Reading a nanobody's interface with a DUF433 protein

The target is a DUF433 domain-containing protein from a Chloroflexota bacterium, possibly just one domain of it.

Target sequence: MPSGNQRPEFLTEHPHIIRLQGVHGGRPIVRGTGVSVQTIVALFKQNVSPEQIVEDYDGDLTFAQVYDALSYYYDHPGEIDQYLEENRAALEQGWQPPVSS

Starting nanobody: QVQLVESGGGLVQAGGSLRLSCAASGRISGDGLLGWFRQAPGKEREFVAVVYRKVSVTDYAHSVKGRFTISRDNAKNTVYLQMNSLKPEDTAVYYCAVAQYGDSSGLYFYWGQGTQVTVSS

The two are predicted to dock like this:
Amino acid sequence: MPSGNQRPEFLTEHPHIIRLQGVHGGRPIVRGTGVSVQTIVALFKQNVSPEQIVEDYDGDLTFAQVYDALSYYYDHPGEIDQYLEENRAALEQGWQPPVSS
Amino acid sequence: QVQLVESGGGLVQAGGSLRLSCAASGRISGDGLLGWFRQAPGKEREFVAVVYRKVSVTDYAHSVKGRFTISRDNAKNTVYLQMNSLKPEDTAVYYCAVAQYGDSSGLYFYWGQGTQVTVSS
């Protein structure tokens, strides 16, 4: 459970995957970590293995969490693929430095 | 929230090297991206390099691949750009950026003020 002033958790059928109001716009995240399913999927699609993801997050993610995020993706591919596309679009639009006159 | 301070720019001869640093203050999420962009006079800003905060996955603009290396030191909230084999066309203001999620569904970007890199022939 989150500590302090807790946000309502919206559970999914995947035991490690939840939604929190006001976190990543309500997109699915790994419970207790703040790491989004879409980030794990993006890394996986770039040929980063689940083992490497767990190693690189250095204790912040477990194998169960990573595989549950991937399982969520395969149950909801349209949803997650849309989020990935929205992220790419935001990167393109937000890459410009502040404009000064 | 996140403040970015670039350093390491300057004048260098073609073929030379420079290392840019970007110190971030504030919280960067585990989903955050750290990157470098540049803008030459009279040209549009262009992407240079990006790295994930937690995973050593990087990407580079074609024009710098093989010559530039992005890296990070998470303990110091610092990202580096090692620039080797510099060419006059690398002359630009280099901007550090952080992209991360806040409360909204989209990425929010934080930008540094830029550091000038000038490569003479």
């Amino acid at each position: 459970m989150p500590s302090g002033n807790q946000r309502p958790e919206f559970l999914t059928e995947h035991p490690h995957i939840i939604r929190l109001q006001g976190v990543h716009g309500g997109r699915p995240i790994v419970r207790g970590t703040g790491v989004s399913v879409q980030t794990i999927v993006a890394l996986f699609k770039q040929n980063v293995s689940p083992e490497q993801i767990v190693e690189d997050y250095d204790g912040d993610l477990t194998f169960a969490q990573v595989y549950d995020a991937l399982s969520y993706y395969y149950d909801h591919p349209g949803e997650i693929d849309q989020y990935l596309e929205e992220n790419r679009a935001a990167l393109e639009q937000g890459w410009q430095p502040p404009v000064s006159s | 929230q996140v403040q970015l301070v670039e350093s390491g720019g300057g004048l260098v001869q073609a073929g030379g090297s420079l290392r840019l640093s970007c110190a971030a203050s504030g919280r960067i999420s585990g989903d955050g991206l750290l990157g470098w962009f540049r803008q030459a006079p009279g040209k549009e800003r262009e992407f240079v390099a990006v790295v994930y905060r937690k995973v050593s996955v990087t990407d580079y603009a074609h024009s710098v691949k093989g010559r530039f290396t992005i890296s990070r030191d998470n303990a110091k909230n610092t990202v580096y750009l090692q620039m080797n084999s510099l060419k006059p066309e690398d002359t630009a203001v280099y901007y550090c950026a952080v992209a991360q999620y806040g409360d909204s569904s989209g990425l929010y970007f934080y930008w540094g003020q830029g550091t000038q890199v000038t490569v003479s022939s």

Numbering runs sequentially along each chain, following no antibody scheme. Every structure and outcome here is computed, and none is measured.

The starting binder engages all three CDR loops. In CDR1, D31 hydrogen-bonds to target S36 and T39. CDR2 lies against target L43 and Y57, with its K54 forming a salt bridge to target D60. CDR3 reaches the target's H24–G25 loop, while its L107 and F109 join framework residues on the surface around target L91 and W95. Each trial alters the best design so far and is judged against it.

Problem 1. Is S56A predicted to make this binder stickier to the target?

Solution. Yes, stickier in the model, and it is carried forward. The CDR2 serine only grazes target D56, and alanine has no steady contact. Binder Y52 also loses its hydrogen bond to target Q46, and binder W111 leaves target P97. The contacts do not explain the gain.

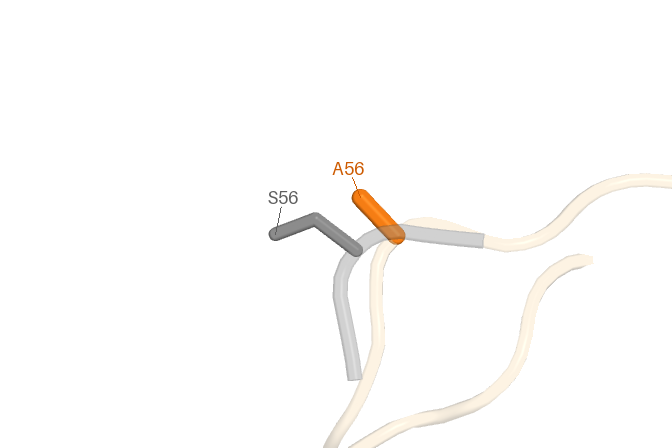
S56A, with no target residue near enough to draw; close-ups show old side chains in gray, new ones in orange and target residues in blue. These views use one predicted model apiece and draw its polar contacts as dashes; some don't hold up in repeat predictions, and the text doesn't count them.

Problem 2. Say plainly whether G30Y/V57I/G102D helps or harms predicted binding.

Solution. It harms predicted binding greatly and is dropped. Beforehand, the backbones of G30 in CDR1 and G102 in CDR3 hydrogen-bond to target Y57 and H24 respectively, while V57 in CDR2 touches target L43 and Q46. The variant cannot be placed reliably. Each replacement adds bulk, so crowding is plausible, but none can be singled out.

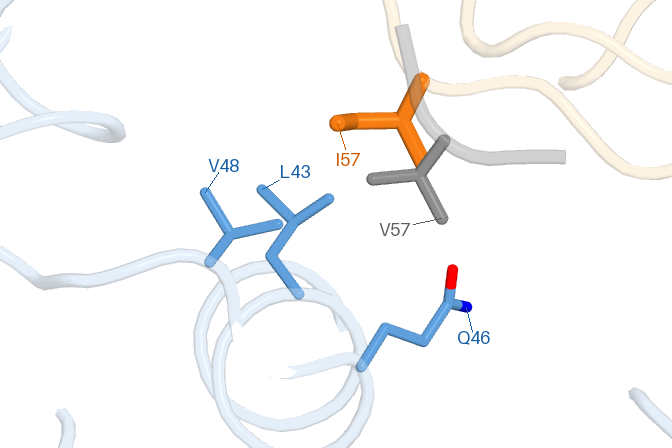
V57I with target L43, Q46 and V48.

Problem 3. True or false: L33V/S105T weakens predicted binding.

Solution. True, it is predicted to be weaker and is not kept. In CDR1, valine loses leucine's contact with target L91, probably for lack of reach. In CDR3, threonine rests against target G25 in place of serine's backbone hydrogen bond to target R27. Nearby, binder G102 loses its backbone bond to target H24, and binder D103 its salt bridge to target R7.

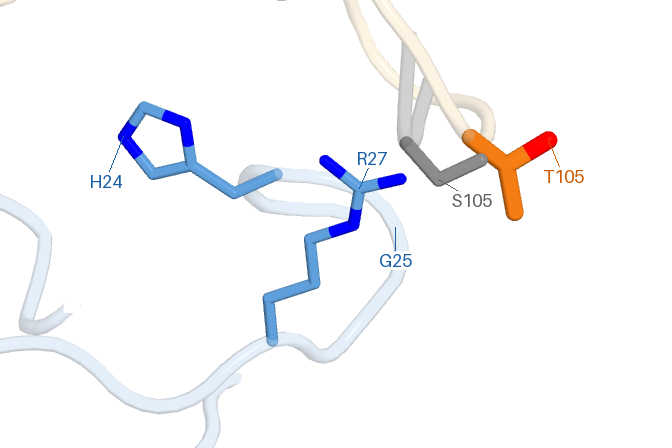
S105T with target H24, G25 and R27.

Problem 4. Should L33Y/D103E go into an affinity-maturation round?

Solution. It is optional; predicted binding seems unaffected, and the best design so far stands. Tyrosine preserves the contact with target L91 and adds a hydrogen bond to target N87. In CDR3, glutamate keeps the backbone bond to target G25 but lies against target G22 instead of pairing with target R7. Gains and losses may cancel.

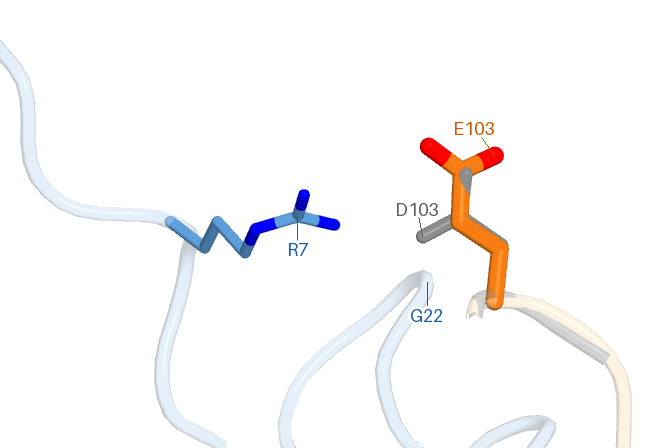
D103E with target R7 and G22.

Problem 5. Is D31E a predicted upgrade?

Solution. No, it is a predicted downgrade, so aspartate stays. This CDR1 aspartate hydrogen-bonds to target H24 and S36 and touches target V35 and T39. Glutamate bonds to target S36 and T39 but loses H24 and V35. Binder V57 also leaves target L43 and Q46, while binder A97 and A99 meet target W95. The charge is unchanged, suggesting that the extra methylene shifts a close fit.

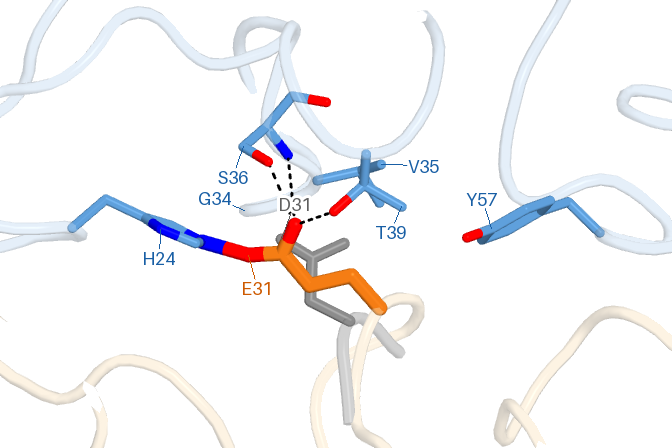
D31E with target H24, V35, S36 and T39.

Problem 6. Is G30L/K54R expected to make the binder stickier?

Solution. Yes, it is expected to be stickier and becomes the best design so far. Where glycine offers only a backbone bond to target Y57, leucine lays a side chain against target V35 and D60. In CDR2, arginine retains lysine's contact with target Y57 and salt bridge to target D60, and adds a hydrogen bond to that tyrosine's backbone. Extra buried surface and arginine's broader hydrogen-bonding group could both contribute.

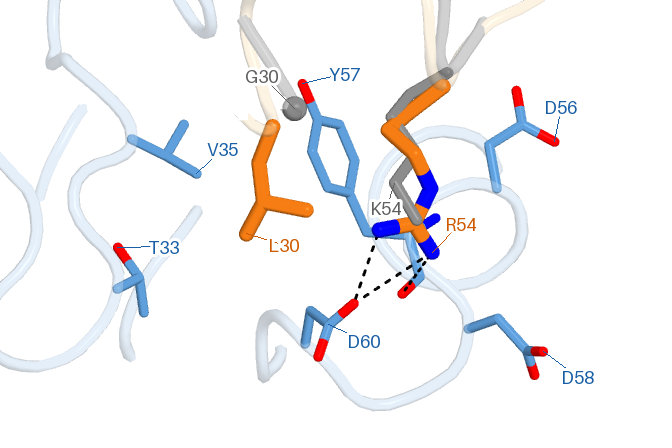
G30L/K54R with target V35, Y57, D58 and D60.

Problem 7. Does A99I/Y101F help or harm predicted binding?

Solution. Neither, really, in the model, and the pair is left out. At CDR3 position 99, alanine has no steady contact and isoleucine merely brushes target L91. Phenylalanine loses tyrosine's hydrogen bonds to target Q38 and N87 but still sits against both and target H24. Binder L107 gains contact with target A90. The ring may matter more than its hydroxyl.

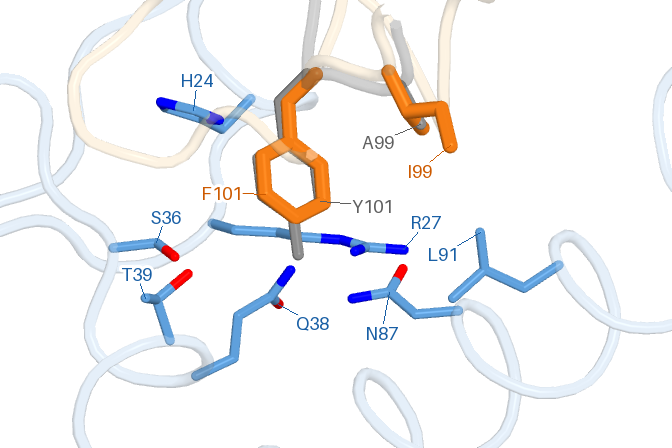
A99I/Y101F with target H24, Q38, N87 and L91.

Problem 8. True or false: A56N/V57A/D103E makes a weaker binder in the model.

Solution. False, it is predicted to be stronger, and all three replacements are carried forward. Asparagine, like alanine, only skims target D56. Shortening binder V57 leaves just faint contact with target L43, Q46 and V48. Glutamate keeps the backbone bond to target G25 and adds contact with target G22. That addition may help, but it also appears in trial 4 without a net gain, so the credit stays with the set.

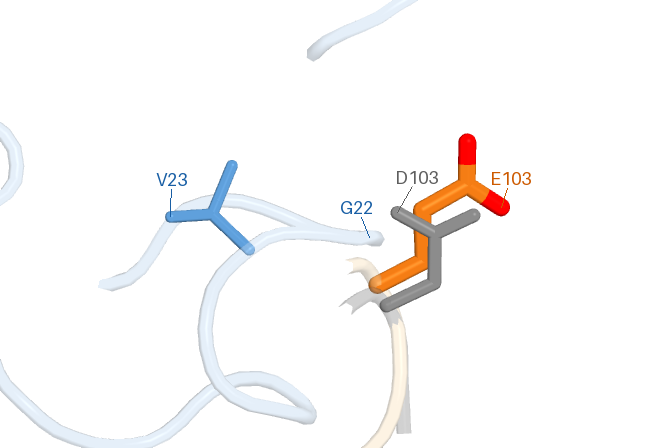
D103E with target G22 and V23.

Problem 9. Do the predictions support taking V55N/E103L/F109V into affinity maturation?

Solution. No; it seems to undermine predicted binding severely and is discarded. Beforehand, V55 in CDR2 nestles against target L43, D56 and Y57, E103 meets target G22 and G25, and F109 in CDR3 covers target L91 and W95. No dependable pose emerges for the variant. Making one hydrophobic contact polar and shrinking another could each be costly.

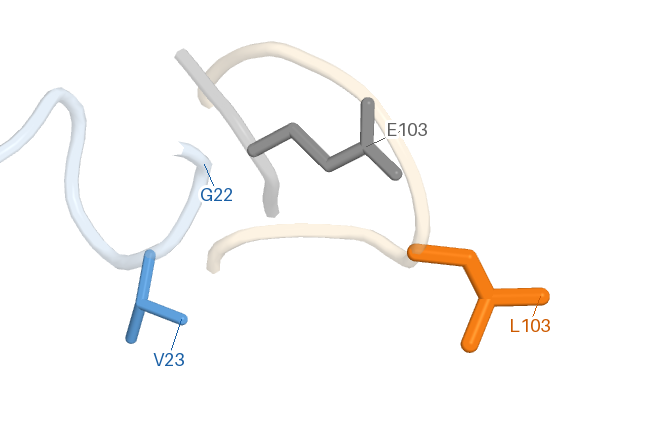
E103L with target G22 and V23, the variant laid onto the earlier design's pose.

Problem 10. Does R54F/E103N/L107S look like an upgrade in the model?

Solution. No, it is a large predicted downgrade and is dropped. The binder's new position is too uncertain to read contacts from. Phenylalanine cannot supply arginine's salt bridge to target D60, and serine lacks the bulk that L107 in CDR3 sets against target N87 and L91. Asparagine removes the charge beside target G22. Their separate effects are unknown.

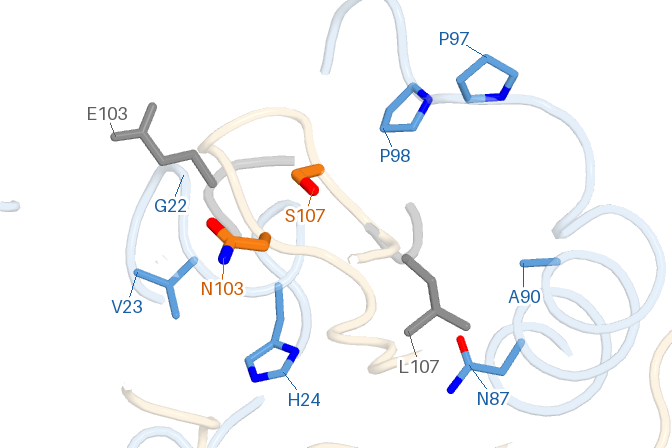
E103N/L107S with target G22, V23, H24, N87 and A90.

Problem 11. Is Y101F/S105P predicted to make the binder stickier?

Solution. No, it is about equally sticky in the model and is not adopted. Phenylalanine again touches target H24, Q38 and N87 without tyrosine's hydrogen bonds. Proline rests on target G25, where serine only brushes the loop. Binder S104 loses its backbone bond to that glycine, while binder F109 gains target A90. The hydroxyl at binder position 101 again appears dispensable.

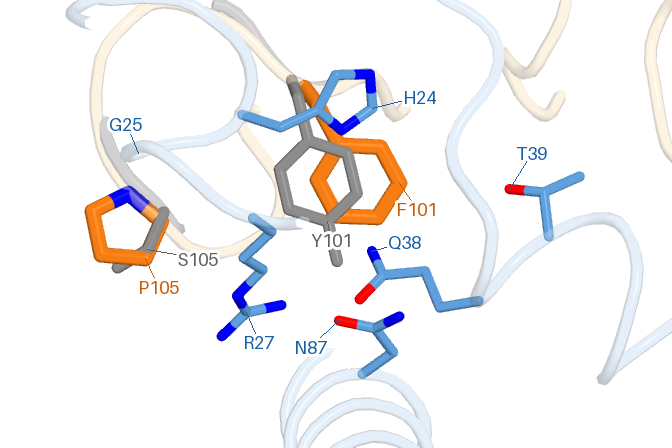
Y101F/S105P with target H24, G25, Q38 and N87.

Problem 12. Say whether Y52H is predicted to help or harm binding.

Solution. It harms predicted binding, so tyrosine remains. Both rings at this CDR2 position touch target T39 and L43, and histidine even adds contact and a hydrogen bond with target Y57. The contacts alone do not account for the loss. Perhaps the smaller, more polar ring covers the leucine less well.

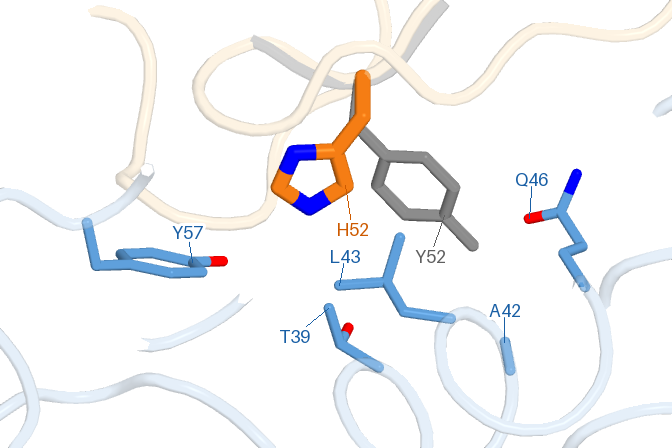
Y52H with target T39, L43 and Y57.

Problem 13. True or false: A57V/S105D/F109I lowers predicted affinity.

Solution. True, predicted affinity falls sharply, and the set is rejected. Valine restores a firmer contact with target L43, and aspartate, like serine, hardly meets target G25. Isoleucine keeps target W95 but loses phenylalanine's contact with target L91. Binder L33 also leaves that leucine, and binder E103 loses its backbone bond to target G25. Loosening at both sites may explain the drop.

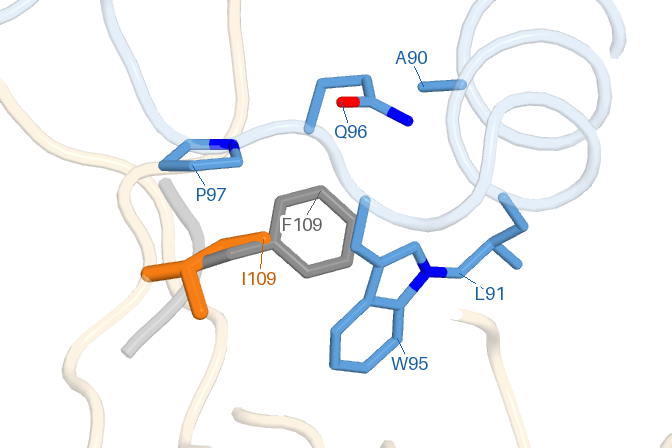
F109I with target A90, L91 and W95.

Problem 14. On predicted binding, does L30V/L33V/Y101Q belong in an affinity-maturation round?

Solution. No; it seems to weaken predicted binding greatly and is not kept. Binder V30 touches target G34, V35 and Y57 but lacks leucine's contact with target D60 and its backbone bond to target Y57. Binder V33 again misses target L91. Glutamine keeps the contact with target H24 and the bond to target N87, but loses target Q38. Smaller side chains probably fill these spaces less well.

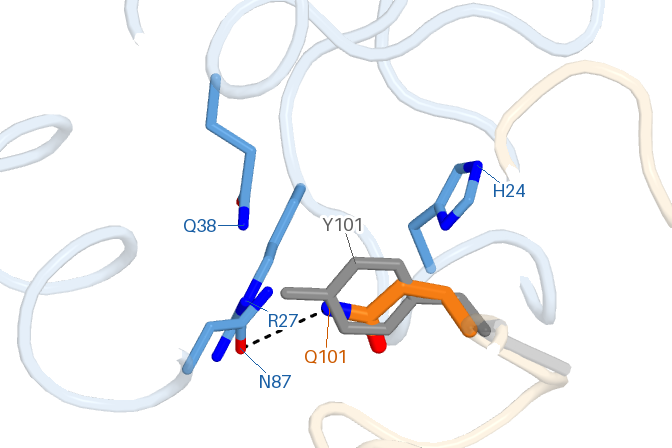
Y101Q with target H24, Q38 and N87.

Problem 15. Is S105F/F109R an upgrade in predicted binding?

Solution. No, it is a steep predicted downgrade and is set aside. At 105, phenylalanine presses against target H24 and R27, which serine only grazes. At 109, arginine loses both target L91 and W95, plausibly because a charge suits that hydrophobic surface poorly. Binder L33 leaves target L91, and binder Y101 and G102 lose their hydrogen bonds to target Q38 and H24 respectively.

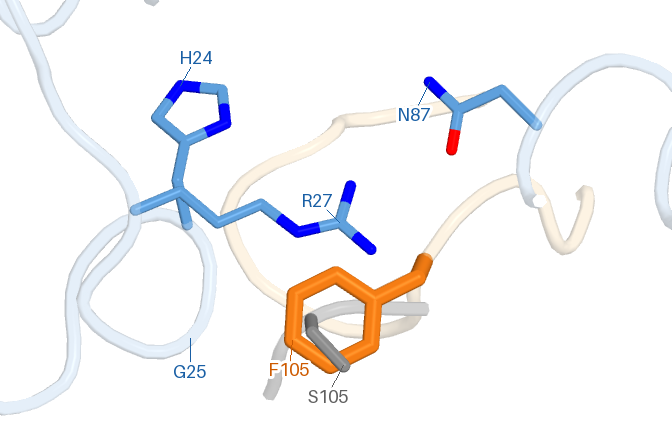
S105F with target H24, G25 and R27, the old binder laid onto the new pose.

Problem 16. Is R54K/F109H expected to make the binder stickier?

Solution. No, it is expected to be less sticky, and the best design so far stands. Lysine keeps the salt bridge to target D60 and the contact with target Y57, but loses the bond to that tyrosine's backbone. Histidine touches target W95 but no longer L91, and binder L107 leaves target N87. Either replacement could be responsible.

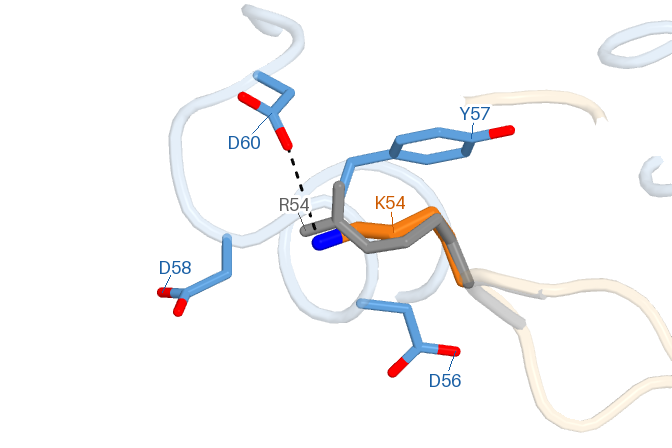
R54K with target D56, Y57, D58 and D60.

The best design overall comes from trial 8 and carries G30L/K54R/S56N/V57A/D103E relative to the start. Its predicted binding is far better than the starting design's, and its interface is modelled with confidence.

Final nanobody: QVQLVESGGGLVQAGGSLRLSCAASGRISLDGLLGWFRQAPGKEREFVAVVYRRVNATDYAHSVKGRFTISRDNAKNTVYLQMNSLKPEDTAVYYCAVAQYGESSGLYFYWGQGTQVTVSS

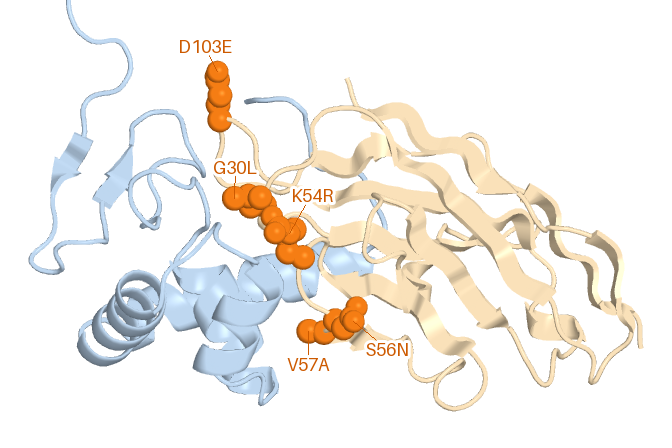
The whole final complex, with the target pale blue, the binder pale orange and side chains that differ from the start as orange spheres.

Around target V35, S36 and T39, the predictions favor leucine at binder position 30 and the short aspartate at 31. Around target L43, Y57 and D60, they favor tyrosine at binder 52, hydrophobic valine at 55 and arginine at 54. Binder positions 56 and 57 need little direct contact.

The target's H24–G25 loop is held largely by the backbone of binder residues 102 to 104, beside an aromatic ring at 101, where tyrosine and phenylalanine both appear to serve. Over target L91 and W95, the predictions favor substantial hydrophobic side chains: binder L33, L107 and F109. Every variant replacing binder F109 fares worse, although it always changes in company.

The predictions argue most directly against lengthening binder D31 or swapping binder Y52 for histidine. From the combined replacements, they also suggest avoiding valine at binder 33, loss of the positive charge at 54, and smaller or charged residues where the binder covers target L91.